# Nanobody substitutions against a copper amine oxidase-like N-terminal domain protein

The target was a copper amine oxidase-like N-terminal domain-containing protein from Lactobacillaceae.

Target sequence: MDFKNFKPYTLTSGPSTMTVSKSGVSFSQKSVIKLHKTRYARLLIDYKDKMVAVQEAEKDDENAAPFYNPKRKIITARWNYVDLVNSLANLMDWDTKKYTYRMDGKYIAEKKALVFDLKEHKILNK

Starting nanobody, numbered sequentially along the chain: DVQLVESGGGLVQPGGSLRLSCAASGDIFFFSRIGWYRQAPGKQRELVATISLLGKTNYADSVKGRFTISRDNAKNTVYLQMNSLRPEDTAVYYCNARRMSLFGPPEDYWGQGTLVTVSS

Predicted complex (target, then binder):
């Protein structure tokens, strides 16, 4: 590791990703850390521009859903909602029975949100 | 263009039940929330029940335990099951859908309303 480029706060490796498969939507460790290990998050979908935002939220926020579970040993998050997978697949004409789709996210601090462009996906064969 | 069409209103006796339906012209899953408001004559429109994109429900105190909101994404339809109806539940019931965006203002879509009358 080159000490000139060492960034202690970035020792967690890997990109901030959202992955859509037949069984659900999962978020990488970096995604959860970028969202400050929020216990709750809201999902915003821009179906016109085909963008998804995952925004830090509180338990009592109207559109909040459980996100990070501190009882788990690893720092990841997963939404096991078949209707979410089906709706994203319909929007993007994805075949989630055969493929897995992964997007890199961009964090927008003023909105406390991680944004994923569904049009910029990588296809993972399974 | 989102269109919301309510149905299932009518006349019912106190203690009875009705099921309201709200059919949407687009995929209802893309709304941040969808639900029901009601307006009685001479009163302001008030929240009855909502269901969020990922299934979180919210109810007005006056209907908790009597009304149940549910969603069928395959049919693009949201339901309000109304049990133990009372005369004070008499109102026009409106379906509302809200789309939130990260940078723009929220957009609200309303149905035309369906009348529920609870009277002996």
């Amino acid at each position: 590791m080159d000490f000139k480029n060492f960034k202690p706060y970035t020792l967690t490796s890997g990109p901030s990703t959202m992955t859509v498969s037949k069984s659900g939507v999962s978020f990488s460790q970096k995604s959860v850390i970028k969202l400050h290990k929020t216990r709750y998050a809201r999902l915003l979908i821009d179906y016109k521009d085909k963008m998804v935002a995952v925004q830090e939220a509180e338990k009592d926020d109207e559109n909040a859903a459980p996100f990070y579970n501190p009882k788990r040993k690893i720092i990841t998050a997963r939404w096991n909602y078949v209707d979410l997978v089906n709706s994203l697949a319909n929007l993007m004409d994805w075949d989630t029975k055969k493929y897995t789709y992964r997007m890199d996210g961009k964090y927008i601090a003023e909105k406390k949100a991680l944004v994923f462009d569904l049009k910029e996906h990588k296809i993972l064969n399974k | 263009d989102v269109q919301l069409v309510e149905s299932g209103g009518g006349l019912v006796q106190p203690g009875g039940s009705l099921r309201l339906s709200c059919a949407a012209s687009g995929d209802i899953f893309f709304f941040s929330r969808i639900g029901w408001y009601r307006q009685a004559p001479g009163k302001q429109r008030e929240l009855v029940a909502t269901i969020s994109l990922l299934g979180k429900t919210n109810y007005a105190d006056s209907v908790k335990g009597r009304f149940t909101i549910s969603r069928d994404n395959a049919k693009n339809t949201v339901y309000l099951q109304m049990n133990s109806l009372r005369p004070e539940d008499t109102a026009v019931y409106y379906c509302n859908a809200r789309r939130m965006s990260l940078f723009g203002p929220p957009e609200d879509y309303w149905g035309q309303g369906t009348l529920v009358t609870v009277s002996s």

All structures and binding effects described here were predicted by computation, and none is an experimental finding.

## CDR1 and CDR2 around target residues 79–87

In round 1, F29Y in CDR1 gave a better predicted binder and became the reference. The phenylalanine had rested against target I45 and the helical residues D83, L84 and S87, whereas the tyrosine kept only S87. Its hydroxyl made no steady hydrogen bond, so the contacts did not explain the gain.

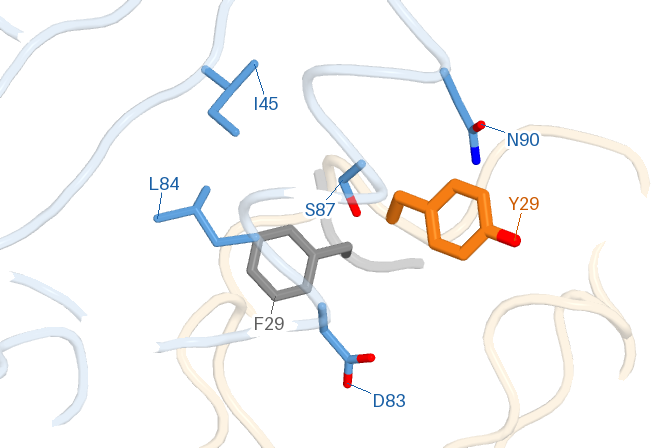
F29Y near target I45, D83, L84 and S87, with the old side chain in gray, the new one in orange and target residues in blue. Throughout, dashed lines are the polar contacts of just the one model drawn; some don't hold up in repeat predictions, and the text doesn't count them.

L54F, in CDR2, was predicted to be advantageous in round 2 and was carried forward. The leucine had touched target L43, W79 and Y81. Phenylalanine kept these and also reached A64 and A65, probably because a broad ring covered this hydrophobic patch more fully. Elsewhere, binder D27 gained a hydrogen bond to target S87 and binder Y29 settled against D83 and L84, while binder L53 lost contact with I45.

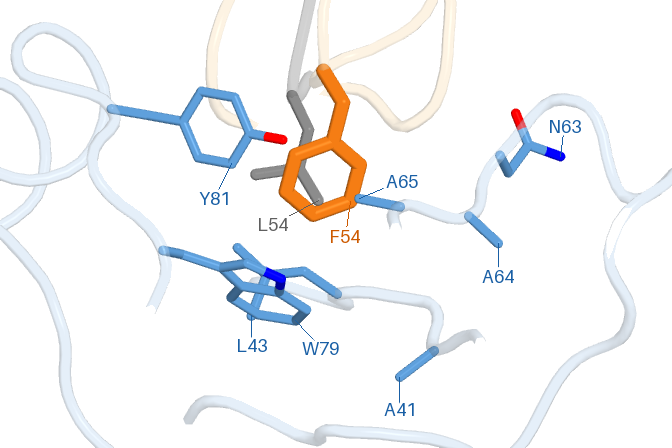
L54F among target L43, A64, A65, W79 and Y81.

## CDR3 beside target I108 and K111

Round 3 tested F103H, which made a far poorer predicted binder. The phenylalanine had lain against target I108 and K111, but histidine found no steady partner. The smaller, more polar ring was presumably a poor match for isoleucine and the hydrocarbon stem of lysine. Binder K56 also lost its contact with target E62 and its hydrogen bond to the A64 backbone.

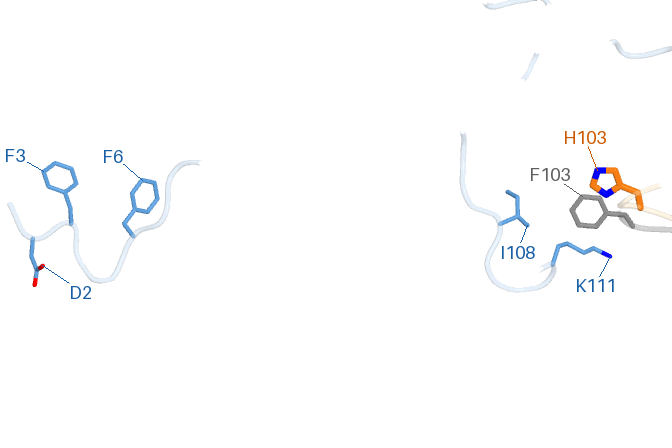
F103H beside target F3, F6, I108 and K111.

F103Y, in round 4, was predicted to be damaging, though less severely. Tyrosine stayed against target K111 but left I108, and binder M100 parted from target L44. The added hydroxyl may have displaced the ring without earning a polar interaction in return. The reference kept F103.

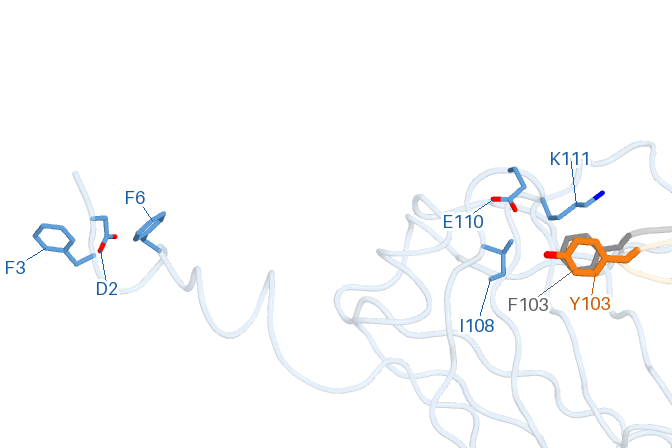
F103Y beside target I108, E110 and K111.

## CDR1 near target S87, Y47 and L43

With D27G, round 5 produced a poorer predicted binder. The aspartate had hydrogen-bonded to target S87, which glycine, lacking a side chain, no longer did. Binder M100 again lost target L44. The missing bond was a plausible cause, perhaps along with a more flexible loop, and D27 was retained.

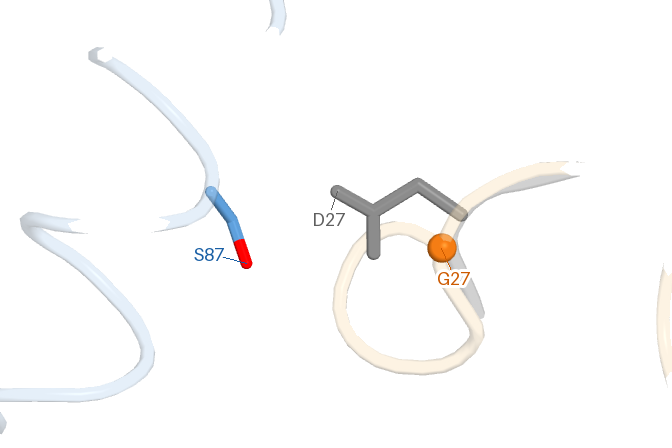
D27G opposite target S87.

Round 6 introduced F31Y/S32N, a pair predicted to be advantageous and adopted into the reference. Binder F31 had made no steady contact, and S32 had only grazed target N63. Now Y31 hydrogen-bonded to target Y47, and N32 to the backbone of target L43. Binder M100 also gained contacts with target R42 and N63. Both new side chains seemed to put polar groups within reach of partners, but neither was tested alone, so the credit could not be divided.

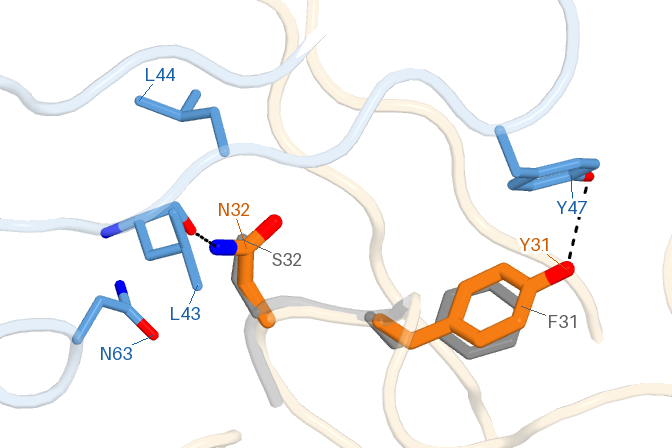
F31Y/S32N with target L43, L44, Y47 and N63.

## CDR2 along the target's acidic loop

K56Q was predicted to be tolerated in round 7, leaving the reference unchanged. The lysine had hydrogen-bonded to the backbone of target D61 and A64 and leaned on E62. Glutamine kept only the A64 bond. A neutral hydrogen-bond donor apparently sufficed, even beside these acidic residues.

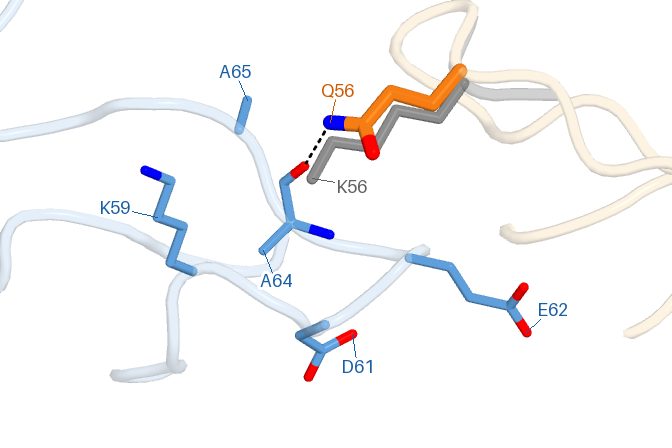
K56Q along target D61, E62 and A64.

## CDR3 around target A53, K111 and D49

In round 8, L102Y yielded a poorer predicted binder and was dropped. The leucine had nestled against target A53, K111 and A113, with its backbone hydrogen-bonded to K111. Tyrosine extended to I108 and V115 as well, but the hydrogen bond disappeared, and neighbouring binder F103 lost both I108 and K111. The larger ring probably widened its own footprint at the expense of the rest of the loop.

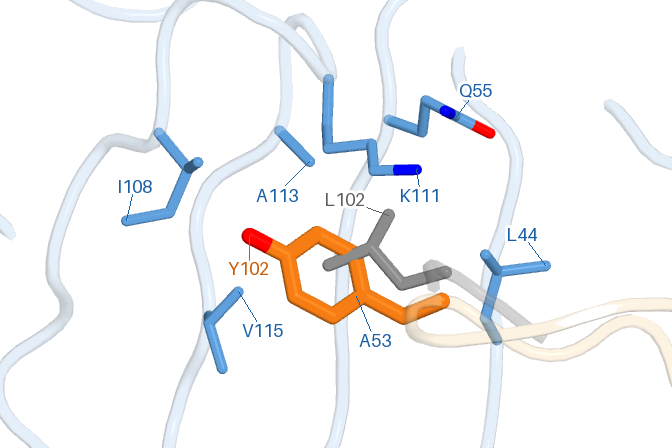
L102Y among target A53, I108, K111, A113 and V115.

Round 9 tried F103R, which was predicted to be tolerated but was not adopted. Arginine gave up the ring's contacts with target I108 and K111 and formed a salt bridge with target D49. That new interaction may have offset the lost packing, a compensation that neither histidine nor tyrosine had found.

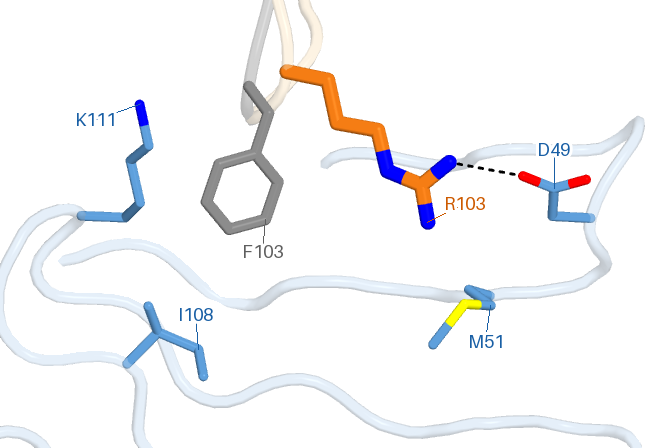
F103R with target D49, I108 and K111.

## The CDRs around target L43 and E62

N32W/K56Y was predicted to be severely damaging in round 10. Tryptophan traded the hydrogen bond to the target L43 backbone for contact with E62 and N63. Tyrosine made no steady contact, where lysine had engaged the D61 and A64 backbone and E62. Binder Y31 also lost its bond to target Y47, binder F54 left A64, and binder M100 left R42. Bulky rings seemed to disrupt this polar network, although the share of each substitution was unknown.

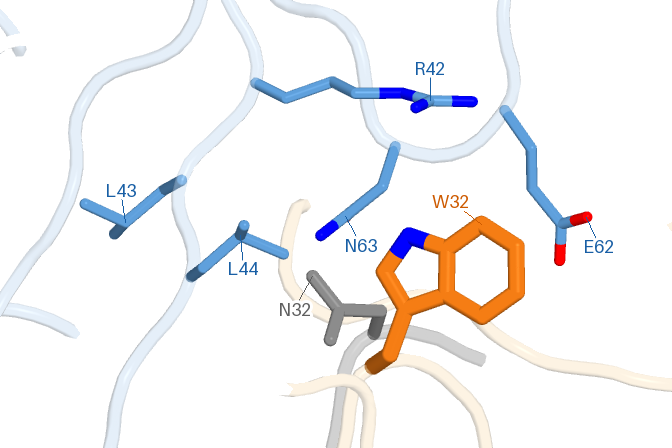
N32W near target L43, E62 and N63.

Round 11 combined L53F/F103G and gave a much poorer predicted binder. At binder position 53, phenylalanine added target I45 and L84 to the leucine's contact with L43. At 103, glycine lost target I108 and only brushed K111. Removing that side chain without a substitute interaction could explain the decline, given the earlier variants, but L53F was never tested separately. Neither was kept.

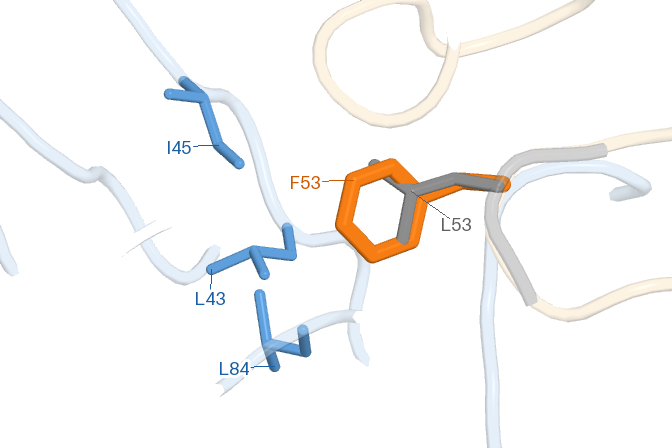
L53F against target L43, I45 and L84.

T50A, in CDR2, was predicted to be tolerated in round 12. The threonine had made only marginal contact with target E62, and alanine made no steady contact at all. The position appeared peripheral, and the reference kept T50.

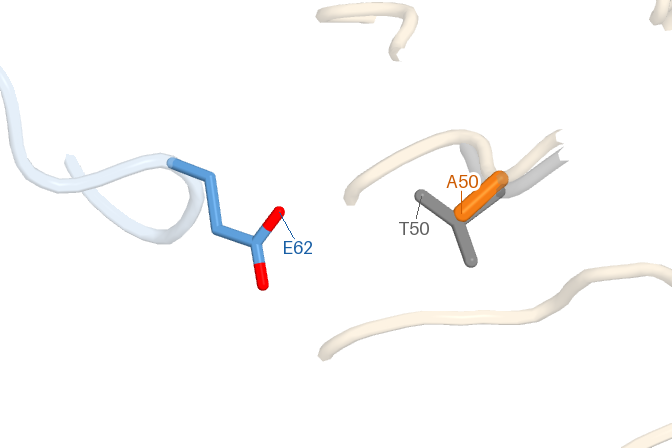
T50A near target E62.

## CDR1 and CDR2 facing target Y47, E62 and Y81

In round 13, F30L was neither a better nor a poorer predicted binder, so F30 stayed. The phenylalanine had spanned target I45, Y47, S87 and L91, while leucine reached only I45 and Y47. Binder Y31 also lost its hydrogen bond to Y47. The contacts did not show why these losses cost so little, though the remaining hydrophobic packing may have been what mattered most.

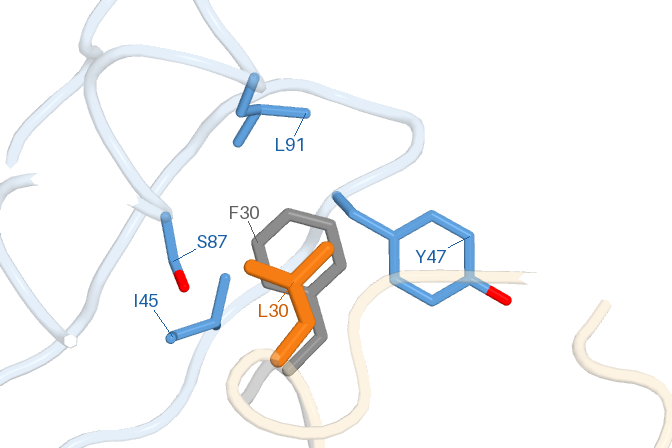
F30L among target I45, Y47, S87 and L91.

Round 14 made N58K in CDR2, a substitution predicted to be tolerated and not carried forward. Asparagine had scarcely reached target E62, whereas lysine formed a salt bridge with it. Exposed ion pairs often gain little over hydration by water, which may explain the lack of benefit.

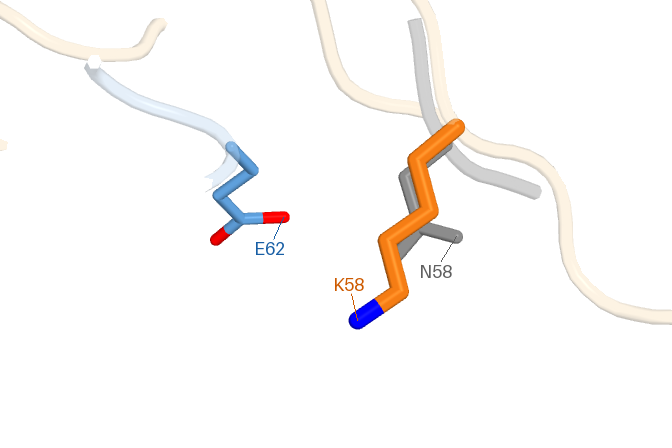
N58K opposite target E62.

Y29I gave a better predicted binder in round 15 and became the reference. Isoleucine kept the tyrosine's contacts with target D83, L84 and S87 and added Y81. Target Y81 also gained hydrogen bonds with the binder L53 backbone and binder framework residue N73, while binder F54 lost target A64. The compact, branched side chain may have let these neighbours seat more closely. Size alone could not be the rule, since tyrosine had earlier improved on phenylalanine.

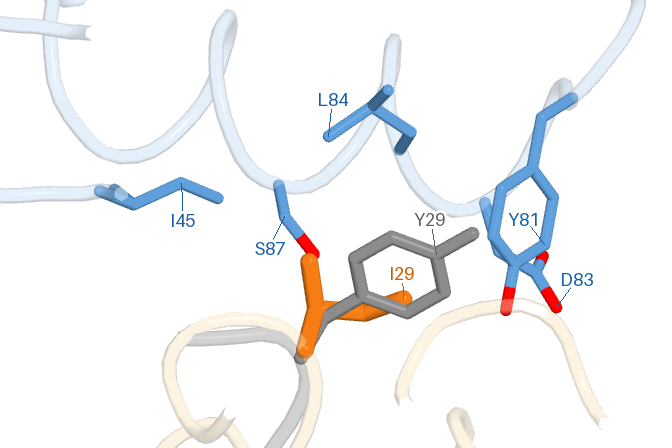
Y29I against target Y81, D83, L84 and S87.

In round 16, K56R was predicted to be tolerated, and the reference was unchanged. In this background the lysine hydrogen-bonded to the backbone of target K59 and D61 and lay against E62. Arginine did the same, as might be expected of another long, positively charged donor.

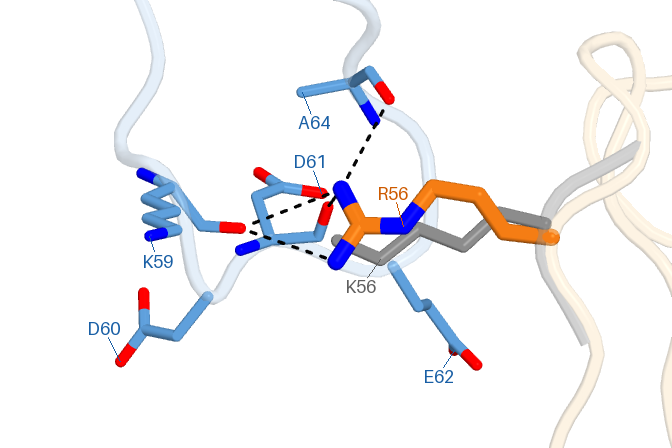
K56R along target K59, D61 and E62.

## What the target wants from a binder

The best design was the round 15 reference, carrying F29I/F31Y/S32N/L54F. It was a far better predicted binder than the starting nanobody, and its interface was modelled with confidence.

Final sequence: DVQLVESGGGLVQPGGSLRLSCAASGDIIFYNRIGWYRQAPGKQRELVATISLFGKTNYADSVKGRFTISRDNAKNTVYLQMNSLRPEDTAVYYCNARRMSLFGPPEDYWGQGTLVTVSS

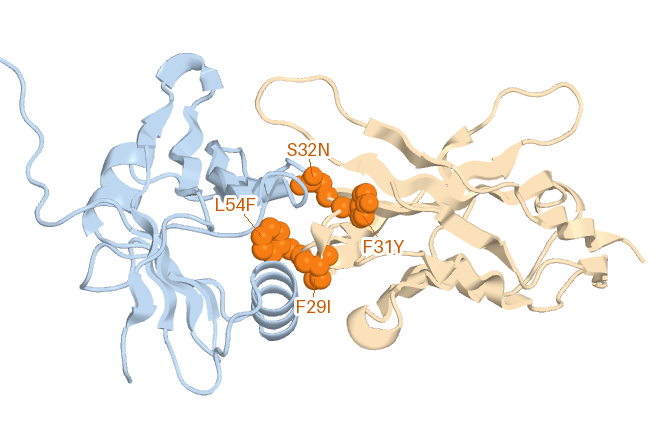
The final complex, with the target in pale blue, the binder in pale orange and side chains that differ from the start as orange spheres.

The predictions favored hydrophobic side chains fitted to separate patches. Binder position 29 did best with isoleucine against target Y81, D83, L84 and S87, and position 54 with phenylalanine over L43, A65, W79 and Y81. Position 30 accepted phenylalanine or leucine against target I45 and Y47. In CDR3, they favored leucine at 102, against target A53, K111 and A113, and phenylalanine at 103, against I108 and K111. Arginine reaching target D49 was a comparable alternative at 103.

Around these patches, the predictions favored well-placed hydrogen bonds: binder D27 to target S87, and the binder pair Y31 and N32 to target Y47 and the L43 backbone. Lysine, arginine or glutamine at binder position 56 could each engage the backbone of the target's acidic loop. Binder R33 formed a salt bridge with target E62 but was never varied, and adding one from position 58 brought no predicted gain.

The predictions disfavored glycine at binder position 27, tyrosine at 102, histidine or tyrosine at 103, and the pairs N32W/K56Y and L53F/F103G. Broader contact by a single side chain was no guarantee of better predicted binding, particularly when its neighbours lost their hold.